# Editing an antibody Fv against a Selenomonas phosphopantetheine-binding protein

The target was a phosphopantetheine-binding protein from Selenomonas: MTEEKFLEEMQTILDVEEDVDMEADLDSFDTWDSLSFVSFLAAMSGQSSHRIEPKAVRAAKTVRELYALTQE

The starting Fv, with VH and VL each numbered sequentially: VH: QVQLVQSGAEVKKPGSSVKVSCKASGYTFTDFTINWVRQAPGQGLEWIGQIIIKYGTTNYNAKFQGRVTITVDKSTTTAYMELSSLRSEDTAVYFCAGLIITRDRPLSEYWGQGTTVTVSS VL: DIQMTQSPSSLSASVGDRVTITCKASQDVYFLLAWYQQKPGKAPKFLIYYAFFLAWGVPDRFSGSGSGTDFTLTISSLQPEDFATYFCQQSESLPFTFGQGTKLEIK

Co-folded model of the target and the binder:
């Protein structure tokens, strides 16, 4: 998944109108909550070479850290 | 319409192997994740393993460690589950379940009709 | 492995009743819980995913609630086609595990 495609998915998951900054803190989004968490798992299901571990998603602090999970 | 069709019932002797097929149609095959689940007579459901078809990645329940292999044939849009060293406690109905994600339907899961495997001495 | 325990094991109810089935996880599964319906001789049917969301084509008399370790499936007004066995399943960690099932019978 390319950075551009990933950021488009994140815009949808976070339900924001502006472009998502790859380097942004997840805490900077009021909309990064339990629903966004499960939406991320759903959107990435079957779209990466490994099962994305829910524990790893919970530990992520930035958008780039989420992106890294989709890369391996 | 999405449909998963499984192979027919099998009667096996202890120590042998069984290979159950699951043909998917009605959606892009490589977008499925196929899970295999079994149900012993009068019992609940037990997860066996899965394949992420796009990448060929498998994950197995350690309970079946070394006895189960999940594969796919992309040219026939068919997934397979092979269970070896069969025991009487492997007698069950075996299901494949296909999970897909689309923009219009965030999670959709479709099940095959089940394949009865009977292991008898 | 995360154990999933359902209550009750079986119940009898009448058409029109409100029915509640519970599922308890041995460890925190957050919201990663699904509900399935199974009729005799049939494959399970996907009802609810991520504790709350109705699967495609599931009537809105079905609802899910809970998080963490305690989850509830509710049928607000029981219909004749709802008599079945219901299973919960966690997807927090591998192996995915199911509850033992709750058989809902006509009274």
């Amino acid at each position: 998944m390319t950075e551009e495609k990933f950021l488009e998915e994140m815009q949808t998951i976070l339900d924001v109108e502006e472009d998502v900054d790859m380097e942004a803190d997840l805490d900077s989004f009021d909309t990064w909550d339990s629903l966004s968490f499960v939406s991320f798992l759903a959107a990435m299901s079957g779209q990466s070479s490994h099962r994305i571990e829910p524990k790893a998603v919970r530990a992520a602090k930035t958008v780039r850290e989420l992106y890294a999970l989709t890369q391996e | 319409q999405v449909q998963l069709v499984q192979s027919g019932a099998e009667v096996k002797k202890p120590g042998s192997s069984v290979k159950v097929s699951c043909k998917a149609s009605g959606y892009t095959f490589t977008d499925f994740t196929i899970n295999w689940v079994r149900q012993a007579p009068g019992q609940g459901l037990e997860w066996i393993g899965q394949i992420i078809i796009k990448y060929g990645t498998t994950n197995y329940n350690a309970k079946f460690q070394g006895r189960v292999t999940i594969t796919v044939d992309k040219s026939t849009t068919t997934a397979y589950m092979e269970l070896s060293s069969l025991r009487s406690e492997d007698t069950a109905v075996y299901f494949c379940a296909g999970l897909i994600i689309t923009r219009d339907r965030p999670l959709s899961e479709y099940w095959g009709q089940g394949t009865t495997v009977t292991v008898s001495s | 492995d995360i154990q999933m325990t359902q209550s009750p094991s079986s119940l009898s109810a009448s058409v029109g009743d409100r029915v509640t089935i519970t599922c308890k996880a041995s460890q925190d599964v957050y919201f990663l819980l699904a509900w399935y319906q199974q009729k005799p001789g049939k494959a399970p049917k996907f009802l609810i995913y991520y504790a709350f969301f109705l699967a495609w084509g599931v009537p809105d008399r079905f609802s899910g609630s809970g998080s963490g370790t305690d989850f509830t499936l509710t049928i607000s007004s029981l219909q004749p086609e709802d008599f079945a066995t219901y299973f919960c399943q966690q997807s927090e960690s591998l192996p995915f595990t199911f509850g033992q099932g709750t058989k809902l019978e006509i009274k």

Every gain, loss or lack of change described here was estimated by computation rather than measured, as was every structure.

## 1. VH Thr33→Pro

Proline replaced VH Thr33, a CDR-H1 residue that only grazed the target's Gly46. Predicted affinity rose sharply, and the variant became the running best. The proline rested against the target's Ser45, at the end of a helix. Its compact ring probably fitted that surface well, and by restricting the backbone it may also have steadied the loop.

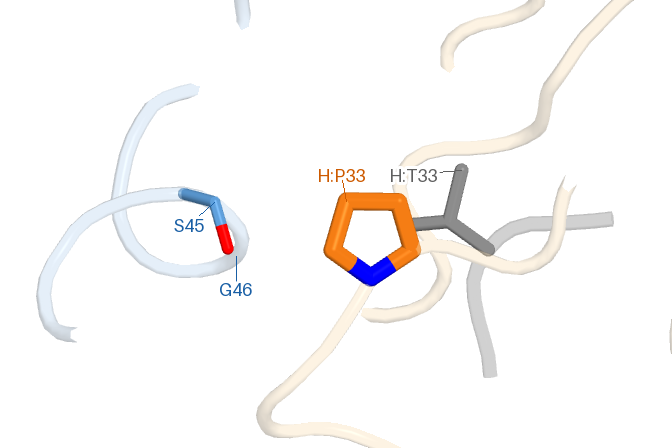
VH Thr33→Pro beside target Ser45 and Gly46, with the old side chain in gray, the new one in orange and the target's residues in blue. Each close-up shows one of several predicted models, with close polar atoms joined by dashes; the description keeps to bonds found in a majority of the models.

## 2. VH Gln50→Tyr

VH Gln50 in CDR-H2, in marginal contact with the target's Arg51, was changed to tyrosine. Computed binding went far down, and the edit was dropped. The tyrosine lay against Arg51, but VH Ile101 lost its contact with the target's Ala43. The larger ring may have gained its contact by disturbing the fit elsewhere.

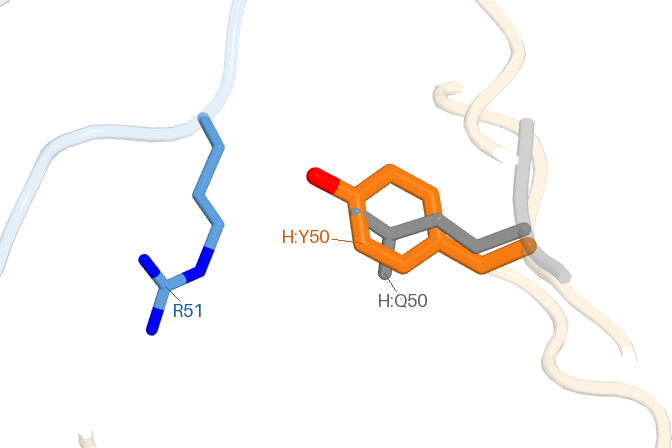
VH Gln50→Tyr beside target Arg51.

## 3. VH Tyr55→Leu

Leucine replaced VH Tyr55 in CDR-H2, which lay along the target's loop residues Gln47, Ser48 and Ser49 and hydrogen-bonded to the backbone of Gln47. The variant was a far poorer predicted binder than the running best and was set aside. It could not be placed reliably on the target. Leucine lacks both the flat ring and the hydroxyl, and either loss could have mattered on this evidence alone.

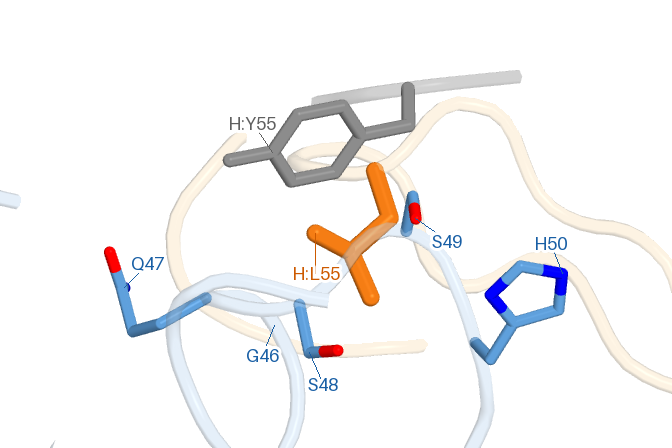
VH Tyr55→Leu, laid onto the earlier design's pose, with target Gly46 through His50.

## 4. VH Tyr55→Phe and VH Asn59→Gln

VH Tyr55, on that same target loop, became phenylalanine, while VH Asn59, which brushed the target's Arg51, became glutamine. Predicted affinity held about level, and neither edit was kept. Phe55 still covered the target's Gln47, Ser48 and Ser49 without the hydrogen bond, and Gln59 remained peripheral. Set beside the leucine result, this suggested that the ring mattered more than the hydroxyl.

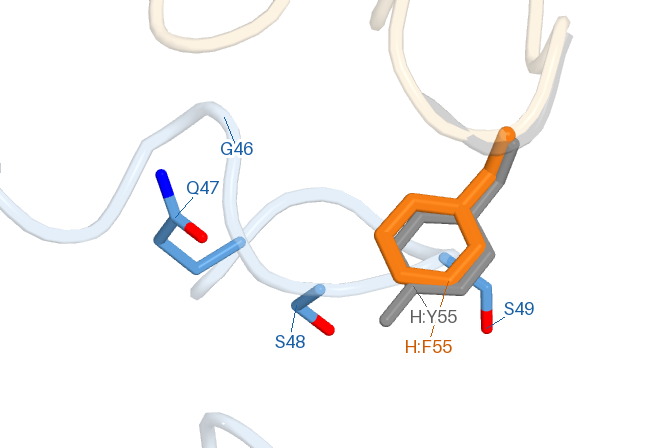
VH Tyr55→Phe with target Gly46 through Ser49.

## 5. VL Tyr50→Phe

In CDR-L2, VL Tyr50 sat against the target's Val38 and was exchanged for phenylalanine. Computed binding was essentially unchanged, so the running best stood. The new ring met both Val38 and Leu41 of the target helix. These are nonpolar partners, which probably had little use for the hydroxyl.

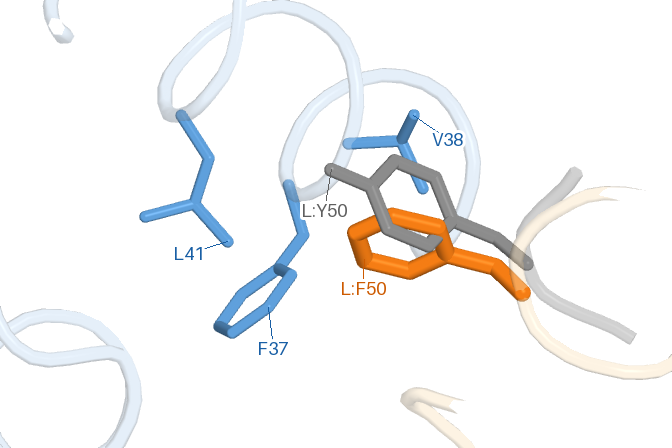
VL Tyr50→Phe with target Phe37, Val38 and Leu41.

## 6. VH Ile101→Phe

Phenylalanine replaced VH Ile101, a CDR-H3 residue resting on the target's Ala42 and Ala43. By the model, the variant was about as likely to bind as the running best, and it was not adopted. Phe101 touched the target's Thr12, Ser39 and Ala43, while VH Leu99 took up the contact with Ala42. The surface seemed to accept either hydrophobic side chain, trading one arrangement for a comparable one.

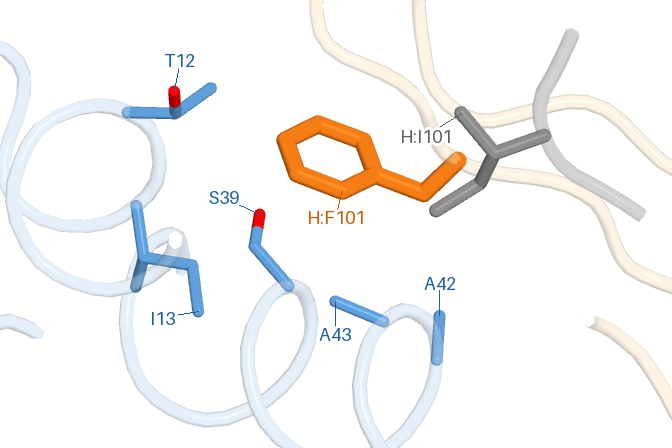
VH Ile101→Phe with target Thr12, Ile13, Ser39, Ala42 and Ala43.

## 7. VH Gln50→Tyr and VL Tyr49→Asn

VH Gln50, at the edge of the target's Arg51, again became tyrosine. Alongside it, asparagine replaced the framework residue VL Tyr49, which had no consistent target contact. Predicted affinity stayed about the same, and the running best was retained.

VH Tyr50 leaned on Arg51, and VL Asn49 made no lasting contact. Elsewhere, VH Asp31 gained a backbone hydrogen bond to the target's Gln47, and VH Leu99 reached the target's Ala42. The VL edit apparently offset the penalty seen in variant 2, though the contacts did not show how.

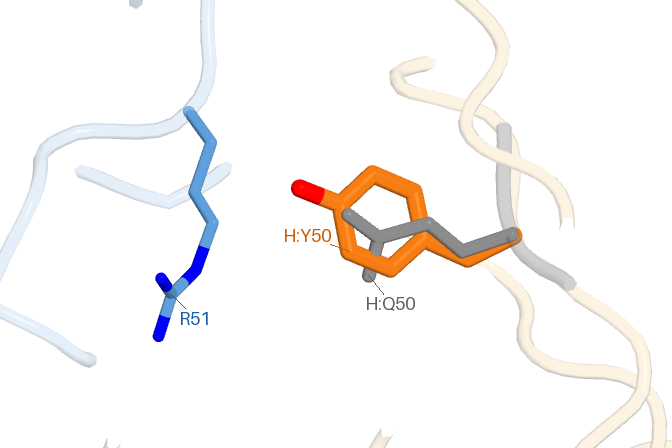
VH Gln50→Tyr next to target Arg51.

## 8. VH Pro33→Thr and VL Glu92→Arg

VH Pro33, seated on the target's Ser45, reverted to threonine. Arginine also replaced VL Glu92 in CDR-L3, which made a backbone hydrogen bond to the target's Arg51 and a salt bridge with its Arg58. Computed binding went down steeply, and both edits were discarded. No dependable pose emerged. Losing the proline and placing a positive charge near two arginines were both plausible causes, which this pair could not separate.

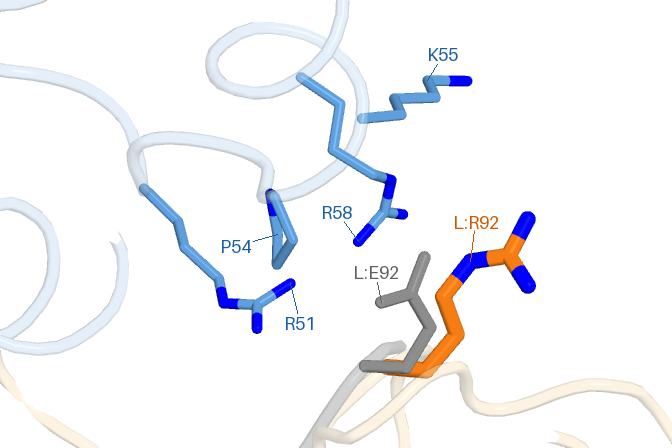
VL Glu92→Arg, laid onto the earlier design's pose, with target Arg51, Pro54, Lys55 and Arg58.

## 9. VH Tyr55→Phe and VL Tyr50→Thr

Phenylalanine replaced VH Tyr55 over the target's Gln47 to Ser49, and threonine replaced VL Tyr50 at the target's Val38. This variant was a better predicted binder and became the running best, carrying both edits along with VH Pro33.

Phe55 kept the packing along the loop without the hydrogen bond, and Thr50 touched the target's Ser34 and Val38. Neighbours gained contacts too: VH Leu99 with target Ala42, VL Leu32 with target Phe37, and VL Tyr49 with target Leu35. The smaller threonine may have let the helix settle closer. Neither edit was tested alone, however, so the gain belonged to the pair.

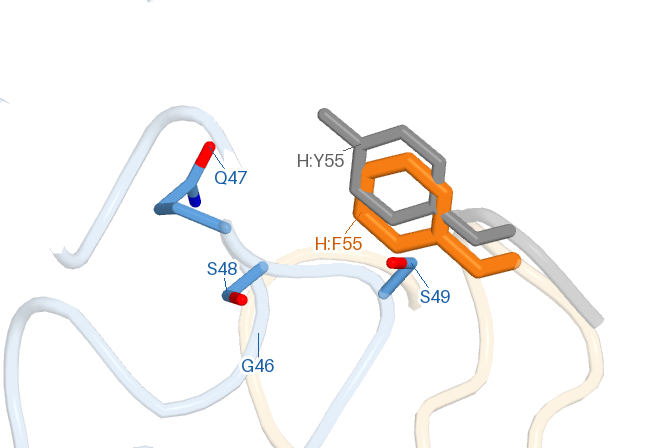
VH Tyr55→Phe alongside target Gly46, Gln47, Ser48 and Ser49.

## 10. VH Phe55→Ile and VH Leu107→Phe

VH Phe55, spanning the target's Gln47 to Ser49, became isoleucine. VH Leu107 in CDR-H3, which skimmed the target's Val38 and Ala42, became phenylalanine. The model made this variant far less likely to bind, and it was not kept. Its position on the target was uncertain. The result echoed the loss of the ring in variant 3, although added bulk at VH 107 could also have contributed.

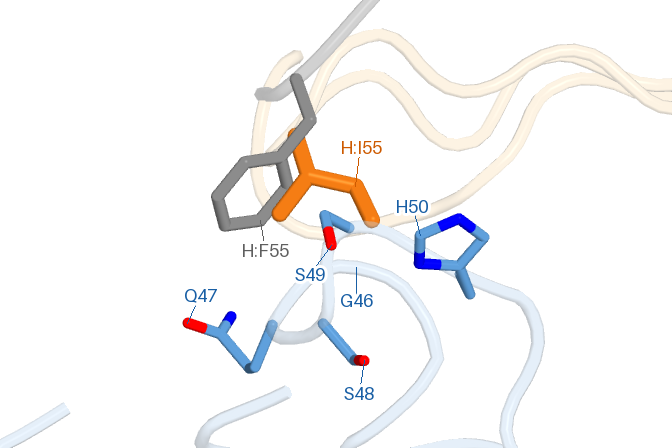
VH Phe55→Ile, laid onto the earlier design's pose, with target Gly46 through His50.

## 11. VL Tyr49→Arg

Arginine replaced VL Tyr49, which by now lay against the target's Leu35. Predicted affinity fell, and the tyrosine stayed. Arg49 contacted the target's Val38 instead, and VL Leu32 lost touch with the target's Leu41. A flexible, charged side chain was probably a poorer match than a ring for this nonpolar face of the helix.

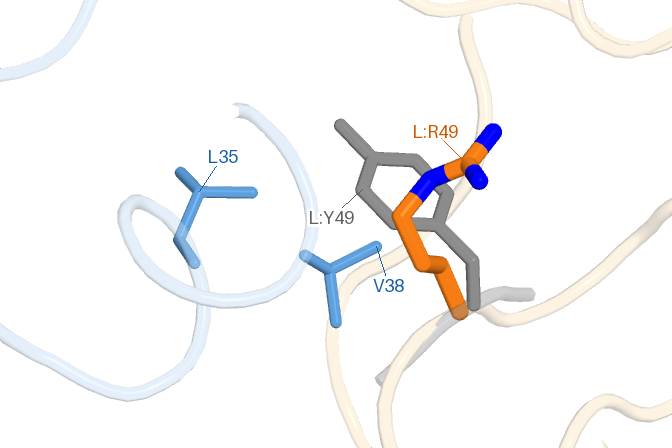
VL Tyr49→Arg with target Leu35 and Val38.

## 12. VH Thr30→Tyr and VH Ile52→Trp

VH Thr30 in CDR-H1, just within reach of the target's Gly46, became tyrosine. VH Ile52 in CDR-H2, nestled against the target's Gly46 and His50, became tryptophan. Computed binding went down by a wide margin, leaving the running best in place.

Tyr30 remained marginal, whereas Trp52 met the target's Ser45 and Arg51 in place of the former partners. VH Leu99 lost target Ala42, and VL Leu32 lost target Leu41. The bulky indole may have levered the Fv away from the helix, but its effect was not isolated.

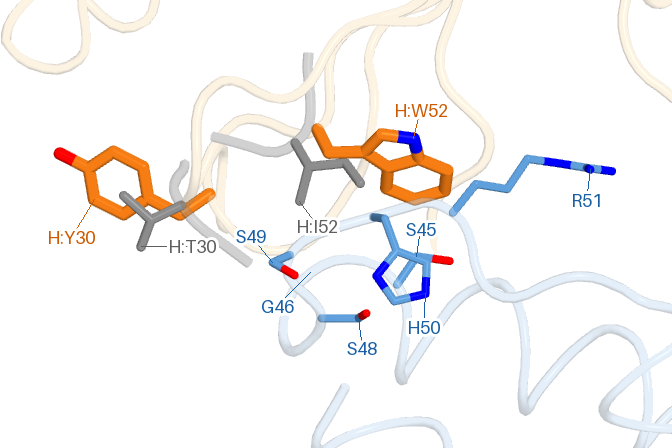
VH Ile52→Trp and VH Thr30→Tyr with target Ser45, Gly46 and Ser48 through Arg51.

## 13. VL Glu92→Arg

VL Glu92, the partner of the target's Arg51 and Arg58, was changed to arginine with no accompanying edit. The result was a far poorer predicted binder, and the glutamate was retained. Arg92 found no stable contact, and the Fv adopted a different pose. Charge reversal probably turned the attraction to Arg58 into repulsion, a cost that appeared even with VH Pro33 intact.

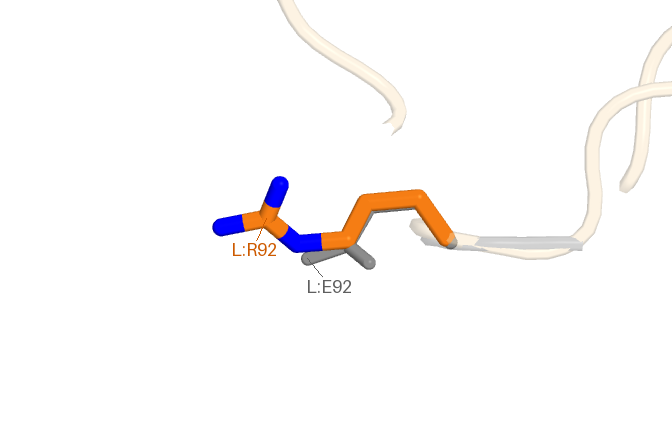
VL Glu92→Arg, with the old binder laid onto the new pose and no target residue near enough to draw.

## 14. VH Pro33→Ile

Isoleucine took the place of VH Pro33, which rested on the target's Ser45. Predicted affinity fell heavily, so the proline remained. The model gave no trustworthy arrangement of the complex. Hydrophobicity alone was evidently insufficient here. Like threonine, isoleucine branches close to the backbone and lacks proline's constraining ring, which may explain why both fared worse.

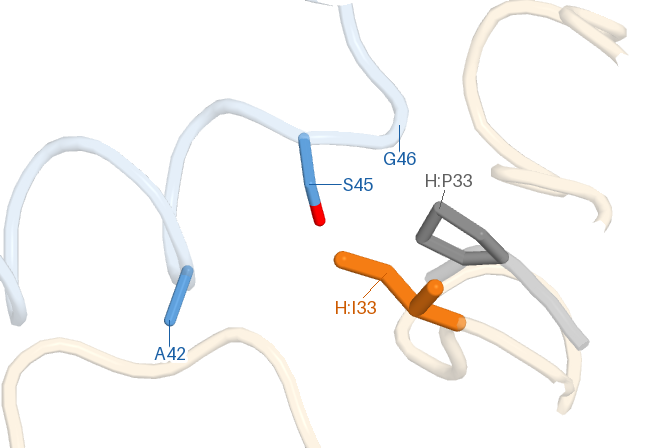
VH Pro33→Ile, laid onto the earlier design's pose, with target Ala42, Ser45 and Gly46.

## 15. VH Pro33→Phe and VL Ser93→Arg

VH Pro33, at the target's Ser45, became phenylalanine, and VL Ser93 in CDR-L3, lightly touching the target's Arg51, became arginine. By the model, binding was much less likely, and neither edit went forward.

Phe33 still met Ser45 and Arg93 stayed at the fringe of Arg51, but VH Leu99 parted from target Ala42 and VL Tyr49 from target Leu35. An oversized ring, a new positive charge near Arg51, or both could have loosened the fit.

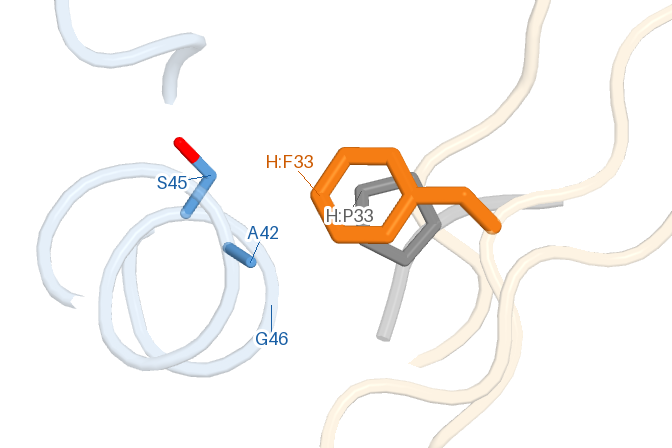
VH Pro33→Phe with target Ala42, Ser45 and Gly46.

## 16. VH Arg103→Ile and VL Glu92→Asp

Isoleucine replaced VH Arg103 in CDR-H3, which formed a salt bridge with the target's Glu8. Aspartate replaced VL Glu92, which engaged the target's Arg51 and Arg58. Computed binding went down greatly, and the running best was unchanged.

Both salt bridges disappeared: Ile103 only brushed Arg58, and Asp92 held no regular contact. VH Leu107 gained target Val38, while VL Leu32 lost target Leu41. Aspartate kept the charge but may have been too short, and removing Arg103 may have been just as costly.

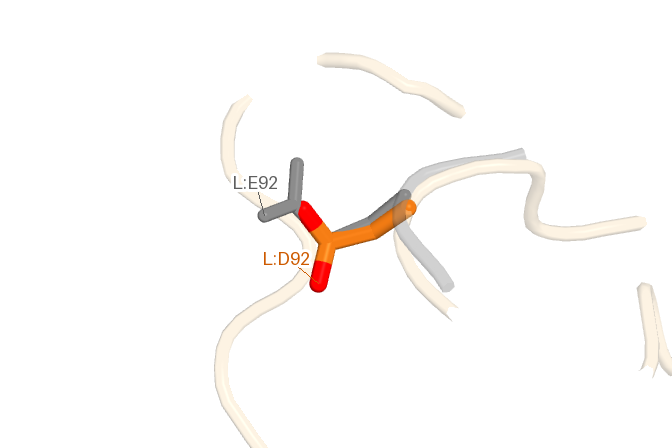
VL Glu92→Asp, with the old binder laid onto the new pose and no target residue close enough to show.

## 17. VH Pro33→Thr and VL Leu94→Ile

VH Pro33, on the target's Ser45, returned to threonine, and VL Leu94 in CDR-L3, against the target's Arg51, became isoleucine. Predicted affinity fell far below that of the running best, and the pair was dropped.

Ile94 kept the Arg51 contact, but Thr33 merely grazed the target's Gly46. The contacts of VH Leu99 with target Ala42 and VL Tyr49 with target Leu35 were lost. Given variant 1, removal of the proline was the likelier cause, though a cost from Ile94 could not be excluded.

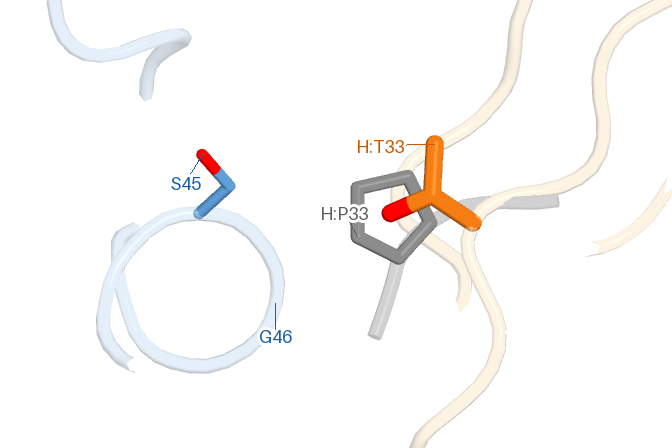
VH Pro33→Thr with target Ser45 and Gly46.

## 18. VH Thr57→Leu

Leucine replaced VH Thr57 in CDR-H2, which touched the target's Ser49 and hydrogen-bonded to its backbone. The variant was a much poorer predicted binder and was not kept. Leu57 lay against the target's His50 instead, the hydrogen bond was gone, and VL Leu32 lost target Leu41. A small hydroxyl-bearing residue probably suited this exposed backbone better than a larger nonpolar one.

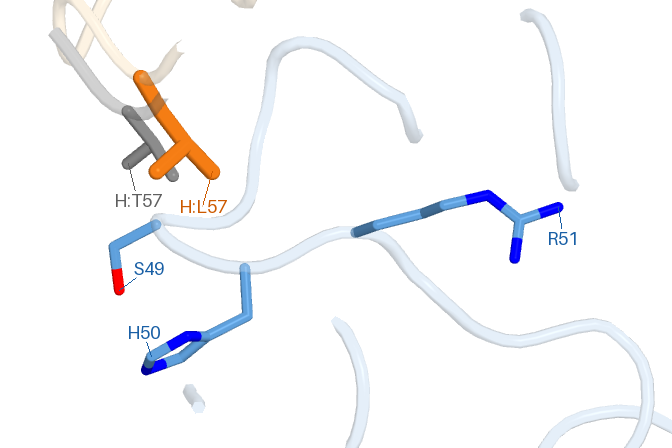
VH Thr57→Leu with target Ser49, His50 and Arg51.

## The best design and what the predictions favor

Variant 9 was the best overall. With VH Thr33→Pro, VH Tyr55→Phe and VL Tyr50→Thr, it was a far better predicted binder than the starting Fv, and its interface was modelled with confidence.

Its sequence: VH: QVQLVQSGAEVKKPGSSVKVSCKASGYTFTDFPINWVRQAPGQGLEWIGQIIIKFGTTNYNAKFQGRVTITVDKSTTTAYMELSSLRSEDTAVYFCAGLIITRDRPLSEYWGQGTTVTVSS VL: DIQMTQSPSSLSASVGDRVTITCKASQDVYFLLAWYQQKPGKAPKFLIYTAFFLAWGVPDRFSGSGSGTDFTLTISSLQPEDFATYFCQQSESLPFTFGQGTKLEIK

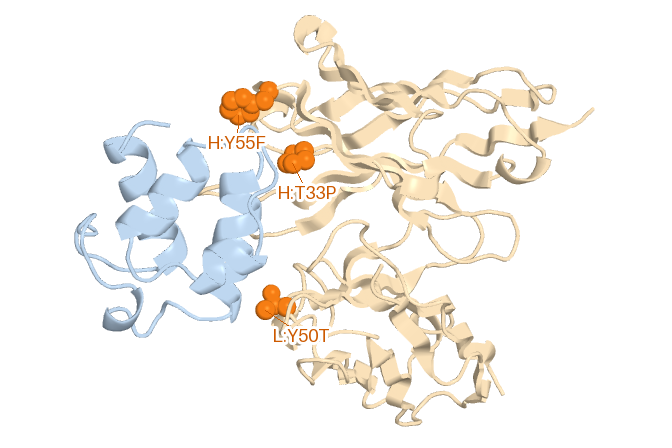
The whole final complex, with the target in pale blue, the binder in pale orange and the side chains that differ from the start as orange spheres.

Where the target's helix gives way to a loop, from Ser45 to His50, the predictions favor proline at VH 33, an aromatic ring at VH 55 and a small hydrogen-bonding residue such as threonine at VH 57. They also favor keeping VH Ile52, although its replacement was tested only in a pair.

Along the target helix from Ser34 to Ala43, they favor largely nonpolar packing from VH Leu99 and Ile101 and from VL Phe31, Leu32, Tyr49 and Phe53. VH 101 tolerated phenylalanine, and a small threonine at VL 50 did well in company with VH Phe55.

At the target's Arg51 and Arg58, they favor glutamate at VL 92, with VL Leu94 and Phe96 lying against Arg51. VH Arg103 supplied a complementary charge for the target's Glu8.

The predictions weigh against replacing the proline, putting an aliphatic residue at VH 55 or leucine at VH 57, and introducing arginine at VL 49 or VL 92. Added bulk at VH 50 or VH 52 was also risky: a larger side chain could gain a local contact while the rest of the modelled interface loosened.